The target is an archaeal protein adenylyltransferase, possibly just one domain of it. The site is an arginine-rich surface made up of helices, neighbouring loops and a short stretch of strand.

Target sequence: MTKRPEILHDSREVSYDESHWNTLHRLRKRTLEIMQQIESTGAKPLVHGSVARGDVTDSSDIDIIIPHTVSSYRLELVLGTPLHRELIQATPSMVLKGHIHLEGDVVVSFPMFKLMSREEEFYRWGGALDSNAIQTESRVPGVDKRLILIEPTDTGHIEFGVIGHEHNVAKKLGVSIDIAQERVRVLTRRDAVGRTGVYQTYPLKDAESFEKVTKRLHDSDPALRRTIERREGRRR

Starting 71-residue minibinder: QKPIRNMDEFMDAFEEAIKDHPEFKDVDMALDEFFDFVVAEKGESRNKLNDFANLSPAQFQRLFEKWLELQ

This is the structural model for those sequences.
Amino acid sequence: MTKRPEILHDSREVSYDESHWNTLHRLRKRTLEIMQQIESTGAKPLVHGSVARGDVTDSSDIDIIIPHTVSSYRLELVLGTPLHRELIQATPSMVLKGHIHLEGDVVVSFPMFKLMSREEEFYRWGGALDSNAIQTESRVPGVDKRLILIEPTDTGHIEFGVIGHEHNVAKKLGVSIDIAQERVRVLTRRDAVGRTGVYQTYPLKDAESFEKVTKRLHDSDPALRRTIERREGRRR
Amino acid sequence: QKPIRNMDEFMDAFEEAIKDHPEFKDVDMALDEFFDFVVAEKGESRNKLNDFANLSPAQFQRLFEKWLELQ
Repeated sequence: MTKRPEILHDSREVSYDESHWNTLHRLRKRTLEIMQQIESTGAKPLVHGSVARGDVTDSSDIDIIIPHTVSSYRLELVLGTPLHRELIQATPSMVLKGHIHLEGDVVVSFPMFKLMSREEEFYRWGGALDSNAIQTESRVPGVDKRLILIEPTDTGHIEFGVIGHEHNVAKKLGVSIDIAQERVRVLTRRDAVGRTGVYQTYPLKDAESFEKVTKRLHDSDPALRRTIERREGRRR
Repeated sequence: QKPIRNMDEFMDAFEEAIKDHPEFKDVDMALDEFFDFVVAEKGESRNKLNDFANLSPAQFQRLFEKWLELQ
């Protein structure tokens, strides 16, 4: 299933059938189980994306972010044996994140150093919820990979175009207009040239820890070191 | 005139070029967007440092100017 930027001038109503609600219930039940395991370590996870908004398909991933630093050892103790683990950096100035892949298309992510405000805003852009909101069956608006704002309704959702409406969407989601404009420019450009992917990835061997590999990368990669140092001592 | 050989040198060149453009409030976001633009202009479908690290200063400047026009 290919998700591409779309221009939408009018709103579009989507109604969910029983199969859709059953899929959402199934994904959220699994999500809550994992979030509760994470919470047993004292961490505060959020689910984000289609599971938070409700616009899921049978093939939807479960994306869980812990928006603060944590001990990966403690996480792995409660989450069990992963399918695989990796470090990911989306762009050169963005945070390096650990990804733990679990059965059921689940990814648990956590930062290896403190998130910037802009990076936290990204989860509001796509829509994010805590475990209490999942338990109370809440849904949140957010923007999907098509650059379509998904606004939940009692029977499904309403779709609104983002391209050409960046100011209104940014205001509705409580994010900076600069983020909305950047998302439109970058995703539209990537679609035009067929580019996908992230700046760098590092798959972990079974014996490697996230923290030890992060230290090794920090010591050997001047660009990563610059990114970390700018966050700790940035001046104007 | 040495080419830009790695990401650290790319960041140095960008910081120097962007000094004349205070309209960019978030320099890190601008850097990441310019990086994405450069990868796209070189026709790279991959995400990691490839041959773009062999940019001459003149090539860098032309890419930077083209990127500014699109902002």

All structures and outcomes here are computed, with each sequence change judged from a modelled interface rather than measured. Each candidate is compared with the reference, meaning the best design so far. Residues numbered up to 71 below are the binder's, and all higher numbers are the target's.

The first candidate, Asp32→Asn/Asp36→Ser/Arg46→Lys, has much lower predicted affinity than the starting design. No reliable pose emerges. In the reference, helix 2 hydrogen-bonds to Thr91 and Ser93 through Asp32 and forms salt bridges with Arg190 and Arg195 through Asp36, while loop residue Arg46 only grazes Arg195. Stripping acids from beside so basic a surface is the likely problem.

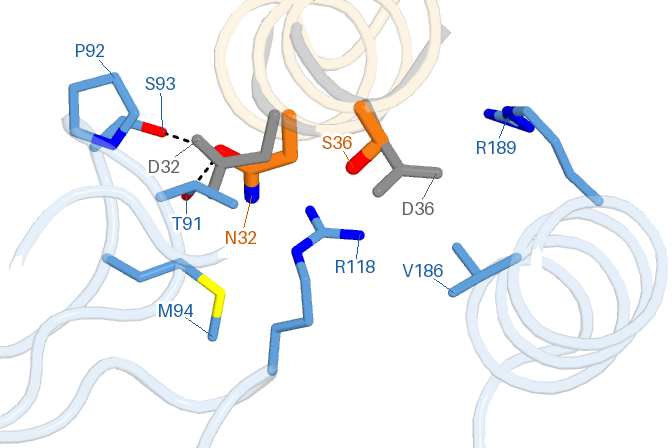
Asp32→Asn/Asp36→Ser near Thr91, Ser93 and Arg189, with old side chains gray, new ones orange and target residues blue. These views use one predicted model apiece and draw its polar contacts as dashes; the text counts only contacts that most of the models share.

With Asp36→Glu/Ser45→Pro, the binder is predicted to grip less well. The longer Glu36 keeps the bridge to Arg190 but loses Arg195 and leans on Thr91. Position 45 stays off the target. The acid's reach may matter as well as its charge, though proline could also disturb the loop.

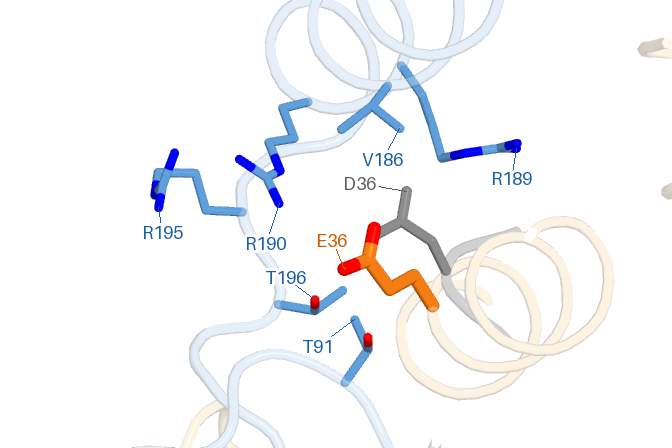
Asp36→Glu with Thr91, Arg190 and Arg195.

Following Met29→Asp/Asn47→Glu/Lys48→Asp, modelled binding is severely impaired. The complex cannot be placed with confidence. Met29 on helix 2 had rested against Arg118, Asp178 and Glu182, so an aspartate there would face like charges. The loop substitutions also replace residues lying against Gly197, Tyr199 and Gln200. Evidently extra acid does not suit every spot.

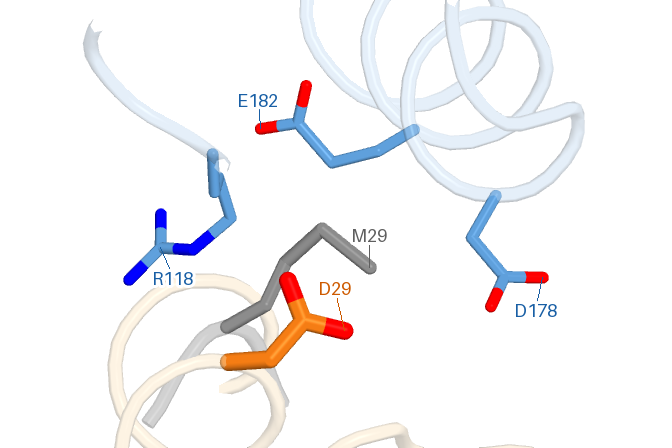
Met29→Asp, laid onto the earlier pose, with Arg118, Asp178 and Glu182.

Glu15→Asp/Met29→Ala comes out as affinity-lowering in the prediction. Asp15 on helix 1 preserves the salt bridges to Arg226 and Arg230, whereas Ala29 scarcely reaches Arg118 and no longer meets Asp178 or Glu182. The missing methionine packing is the more plausible cost.

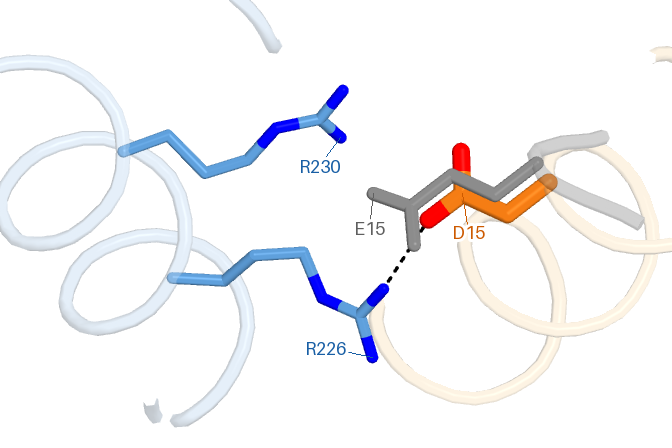
Glu15→Asp with Arg226 and Arg230.

The Ala17→Val/Asn47→Ser candidate shows essentially unchanged predicted binding, so the reference stays. Position 17 makes no lasting contact either way, and Ser47 trades the asparagine's packing on Gly197 for a brush with Val198. That loop contact seems to count for little.

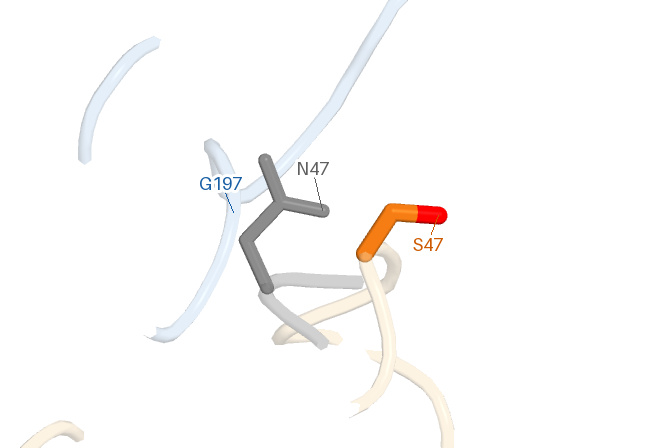
Asn47→Ser near Gly197, with the old binder laid onto the new pose.

Basically, Asp8→Tyr/Glu15→Asp pushes predicted binding upward, and this becomes the reference. On helix 1, Tyr8 gives up the aspartate's salt bridge to Arg226 but lies across Pro222, Ala223 and Arg226, a good surface for an aromatic ring. Asp15 keeps its arginine partners. Elsewhere, Asp26 picks up Arg234 and Asp32 picks up Arg118. The ring is an appealing explanation, but neither substitution is tested alone.

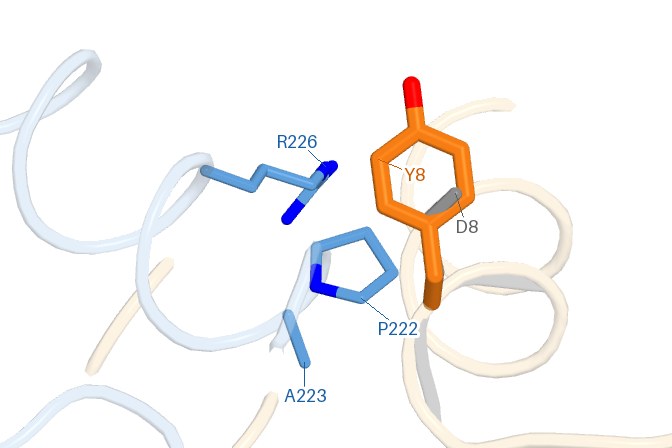
Asp8→Tyr with Pro222, Ala223 and Arg226.

For Lys25→Leu/Asp26→Asn, predicted affinity is lower than the new reference's. Both sit in the loop before helix 2, where position 25 has no stable target contact. Asp26 had paired with Arg118 and Arg234, while neutral Asn26 only skims Arg118, which suggests the charge is useful.

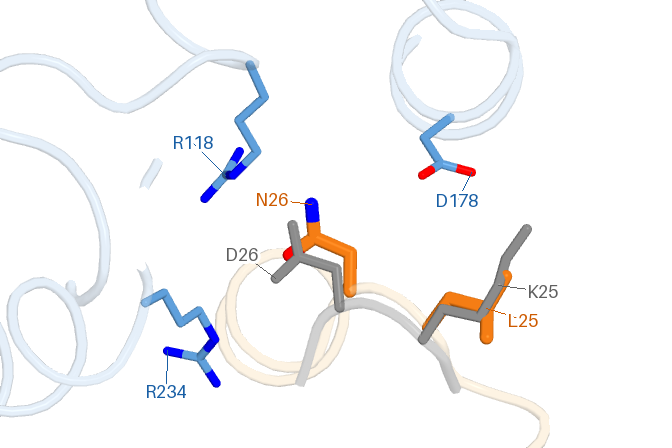
Lys25→Leu/Asp26→Asn with Arg118, Asp178 and Arg234.

With Asp15→Lys/Glu44→Ala, the modelled grip is far weaker. There is no dependable pose to inspect. Glu44 had no regular partner on the target, but Asp15 bridged Arg226 and Arg230, and a lysine would probably repel them.

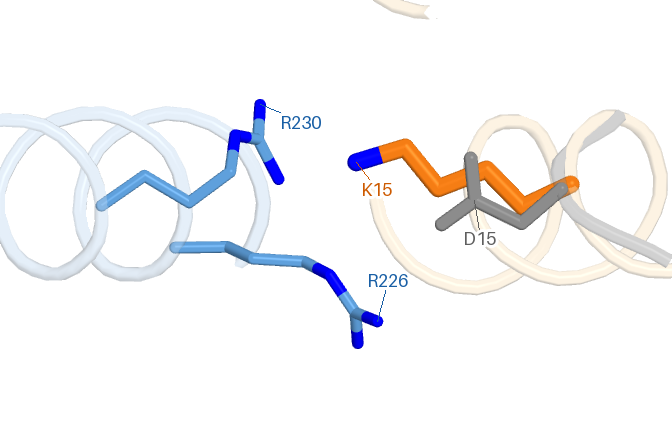
Asp15→Lys with Arg226 and Arg230.

After Met29→Tyr/Glu33→Ile/Asp36→Gln, the complex shows heavily impaired predicted binding. Tyr29 retains the methionine's neighbours and adds a hydrogen bond to the Asp178 backbone. However, Ile33 cannot form the salt bridge to Arg185, and Gln36 leaves Arg190 for Thr91. Losing these helix 2 acids likely outweighs anything the tyrosine offers.

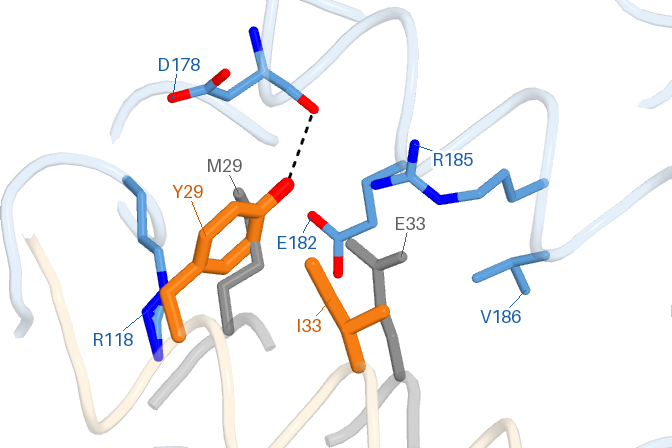
Met29→Tyr/Glu33→Ile with Arg118, Asp178, Glu182 and Arg185.

Arg46→Ala/Asn50→Val/Ala58→Glu is predicted to enhance affinity, and all three substitutions carry forward. Arg46 had hydrogen-bonded to the Ala90 and Gly197 backbones, but at the price of sitting near Arg190. Ala46 makes no persistent contact, and neither does loop position 50 or helix 3 position 58. Relief of repulsion and a more negative binder could explain the gain.

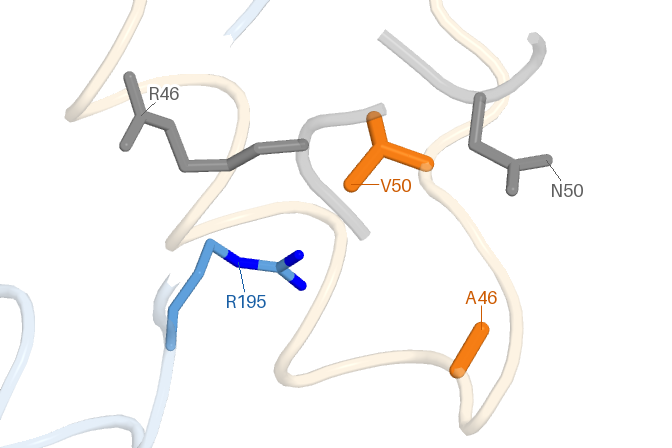
Arg46→Ala/Asn50→Val with Arg195, the old binder laid onto the new pose.

The Met7→Ser/Phe37→Thr candidate shows greatly reduced binding in the model. Met7 on helix 1 had nestled among Pro92, Tyr199 and Ala223, and the small, polar serine loses Pro92 and hardly reaches the others. On helix 2, Thr37 likewise gives up most of the phenylalanine's contact with Arg189. Lost nonpolar packing is the likely cause.

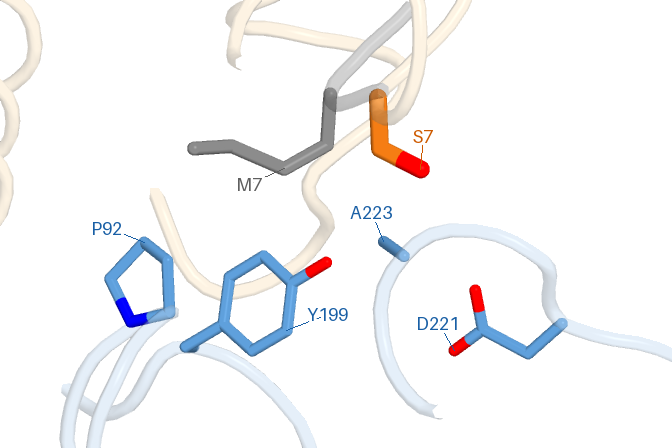
Met7→Ser with Pro92, Tyr199, Asp221 and Ala223.

Asp15→Arg/Trp67→Phe sends predicted binding sharply downward. Arg15 lies against Arg230, but the salt bridges to Arg226 and Arg230 give way to like-charge encounters, echoing the lysine candidate. On helix 3, Phe67 loses only a faint touch on Arg189, though it might also affect the binder's fold.

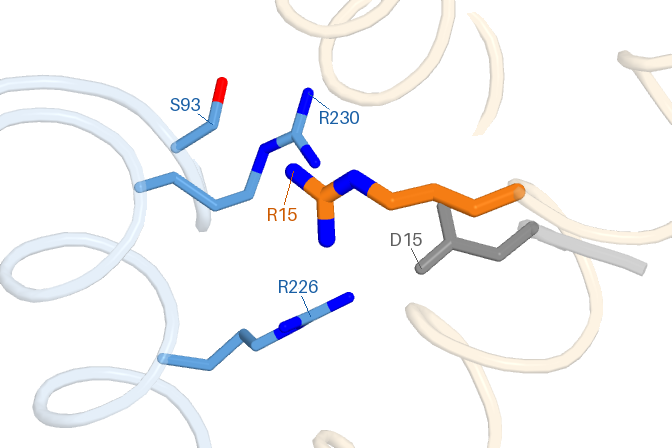
Asp15→Arg with Ser93, Arg226 and Arg230.

For Met7→Phe/Leu31→Phe/Ala46→Tyr, computed affinity is far below the reference's. Tyr46 spreads along Thr196 to Tyr199, and Phe31 on helix 2 reaches Pro92, which the leucine did not. Yet Phe7 and Met11 both lose Pro92. The rings may crowd the nonpolar patch, and their new contacts do not compensate.

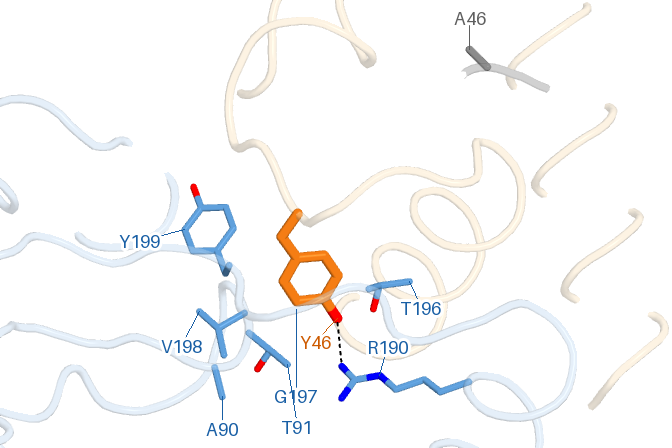
Ala46→Tyr with Thr196, Gly197, Val198 and Tyr199, the old binder laid onto the new pose.

With Met7→Gln/Asp28→Asn/Phe35→Ser, the binder is expected to hold on much more weakly. The model finds no convincing pose. Met7 and Phe35 had covered Pro92 and Tyr199, while Asp28 on helix 2 contacted Ser93 and paired with Arg230. Nonpolar cover and a charge vanish together, so the blame cannot be divided.

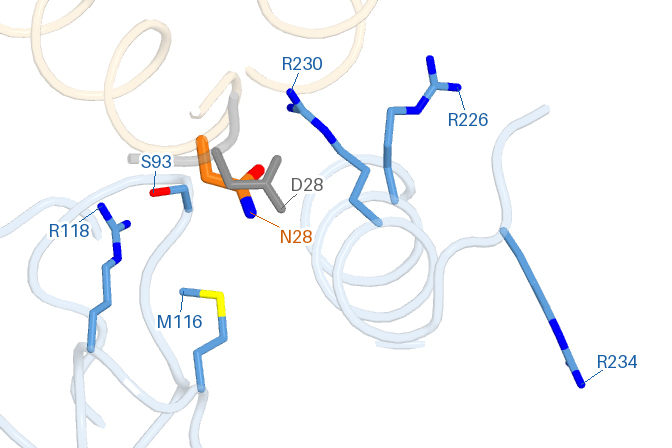
Asp28→Asn with Ser93, Arg226, Arg230 and Arg234.

Following Met7→Ile/Leu31→Ile, predicted binding is impaired. Ile31 stays at the fringe of Ser93 and Arg226, as the leucine did. Ile7 keeps Pro92 but loses Tyr199 and Ala223, and Met11 also slips off Ala223. Hydrophobicity alone seems insufficient here, with methionine's long, flexible chain apparently fitting best.

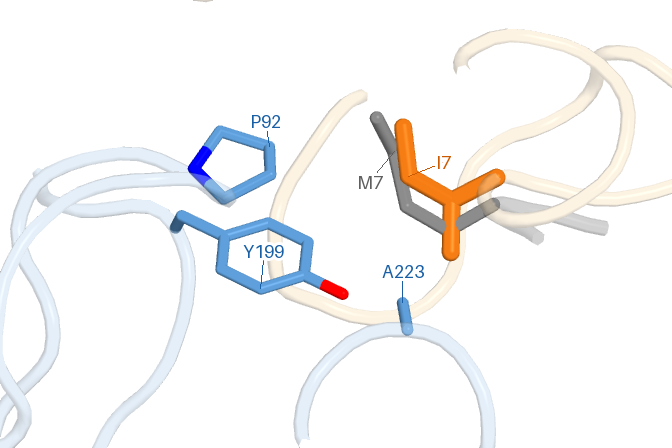
Met7→Ile with Pro92, Tyr199 and Ala223.

Met29→Gln/Glu33→His/Gly43→Asp is predicted to lower affinity. Gln29 keeps Arg118 but loses Glu182, and Asp43 drops the glycine's slight loop contact with Arg195. His33 avoids the glutamate's like-charge approach to Glu182, but offers Arg185 a hydrogen bond in place of a salt bridge, probably a poor trade.

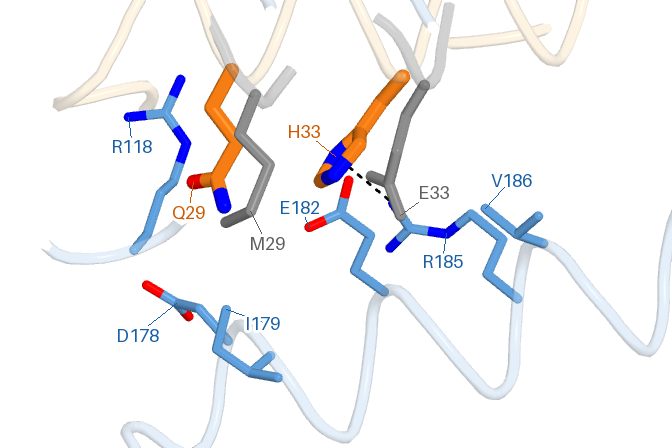
Met29→Gln/Glu33→His with Arg118, Glu182, Arg185 and Val186.

The Glu44→Tyr/Ala53→Gly candidate shows improved predicted binding and becomes the reference. Neither loop position touches the target consistently, before or after. Elsewhere, Asp36 regains its bridge to Arg195 and helix 1 adds packing on Ala223 and Arg226, while Asp26 loses Arg234 and Phe37 leaves Arg189. The contacts do not clearly explain the gain.

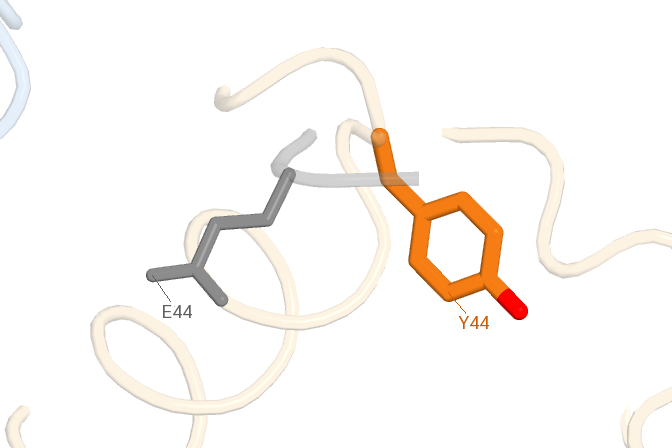
Glu44→Tyr, with the old binder laid onto the new pose and no target residue close enough to draw.

That makes the best design overall Asp8→Tyr/Glu15→Asp/Glu44→Tyr/Arg46→Ala/Asn50→Val/Ala53→Gly/Ala58→Glu. It has a confidently modelled interface and is predicted to bind far better than the starting design.

Final sequence: QKPIRNMYEFMDAFDEAIKDHPEFKDVDMALDEFFDFVVAEKGYSANKLVDFGNLSPEQFQRLFEKWLELQ

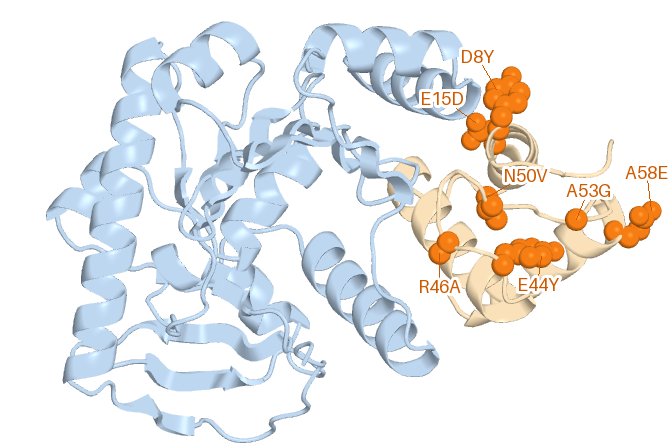
The final complex, with the target pale blue, the binder pale orange and the side chains that differ from the start as orange spheres.

What the predictions favor against this target is close nonpolar packing flanked by well-placed acids, although substitutions always come in groups, so individual roles remain inferences. Met7, Met11 and Phe35 cover the patch formed by Pro92, Tyr199 and Ala223, and Tyr8 extends that cover to Pro222 and Arg226. Methionine also suits position 29, against Arg118 and Glu182.

The acids belong opposite the arginines: Asp12 and Asp15 at Arg226, Asp15 and Asp28 at Arg230, Asp26 at Arg118, Glu33 at Arg185, and Asp36 at Arg190 and Arg195. Asp32 supplies hydrogen bonds to Thr91 and Ser93. In the loop, the best design has a small, neutral residue at 46 and keeps Lys48, which lies along Tyr199 and Gln200 and pairs with Asp221.

The predictions argue against a positive charge at 15, neutralizing the acids at 26 or along helix 2, lengthening Asp36, shrinking or acidifying Met29, and replacing Met7 with a polar, branched or aromatic side chain.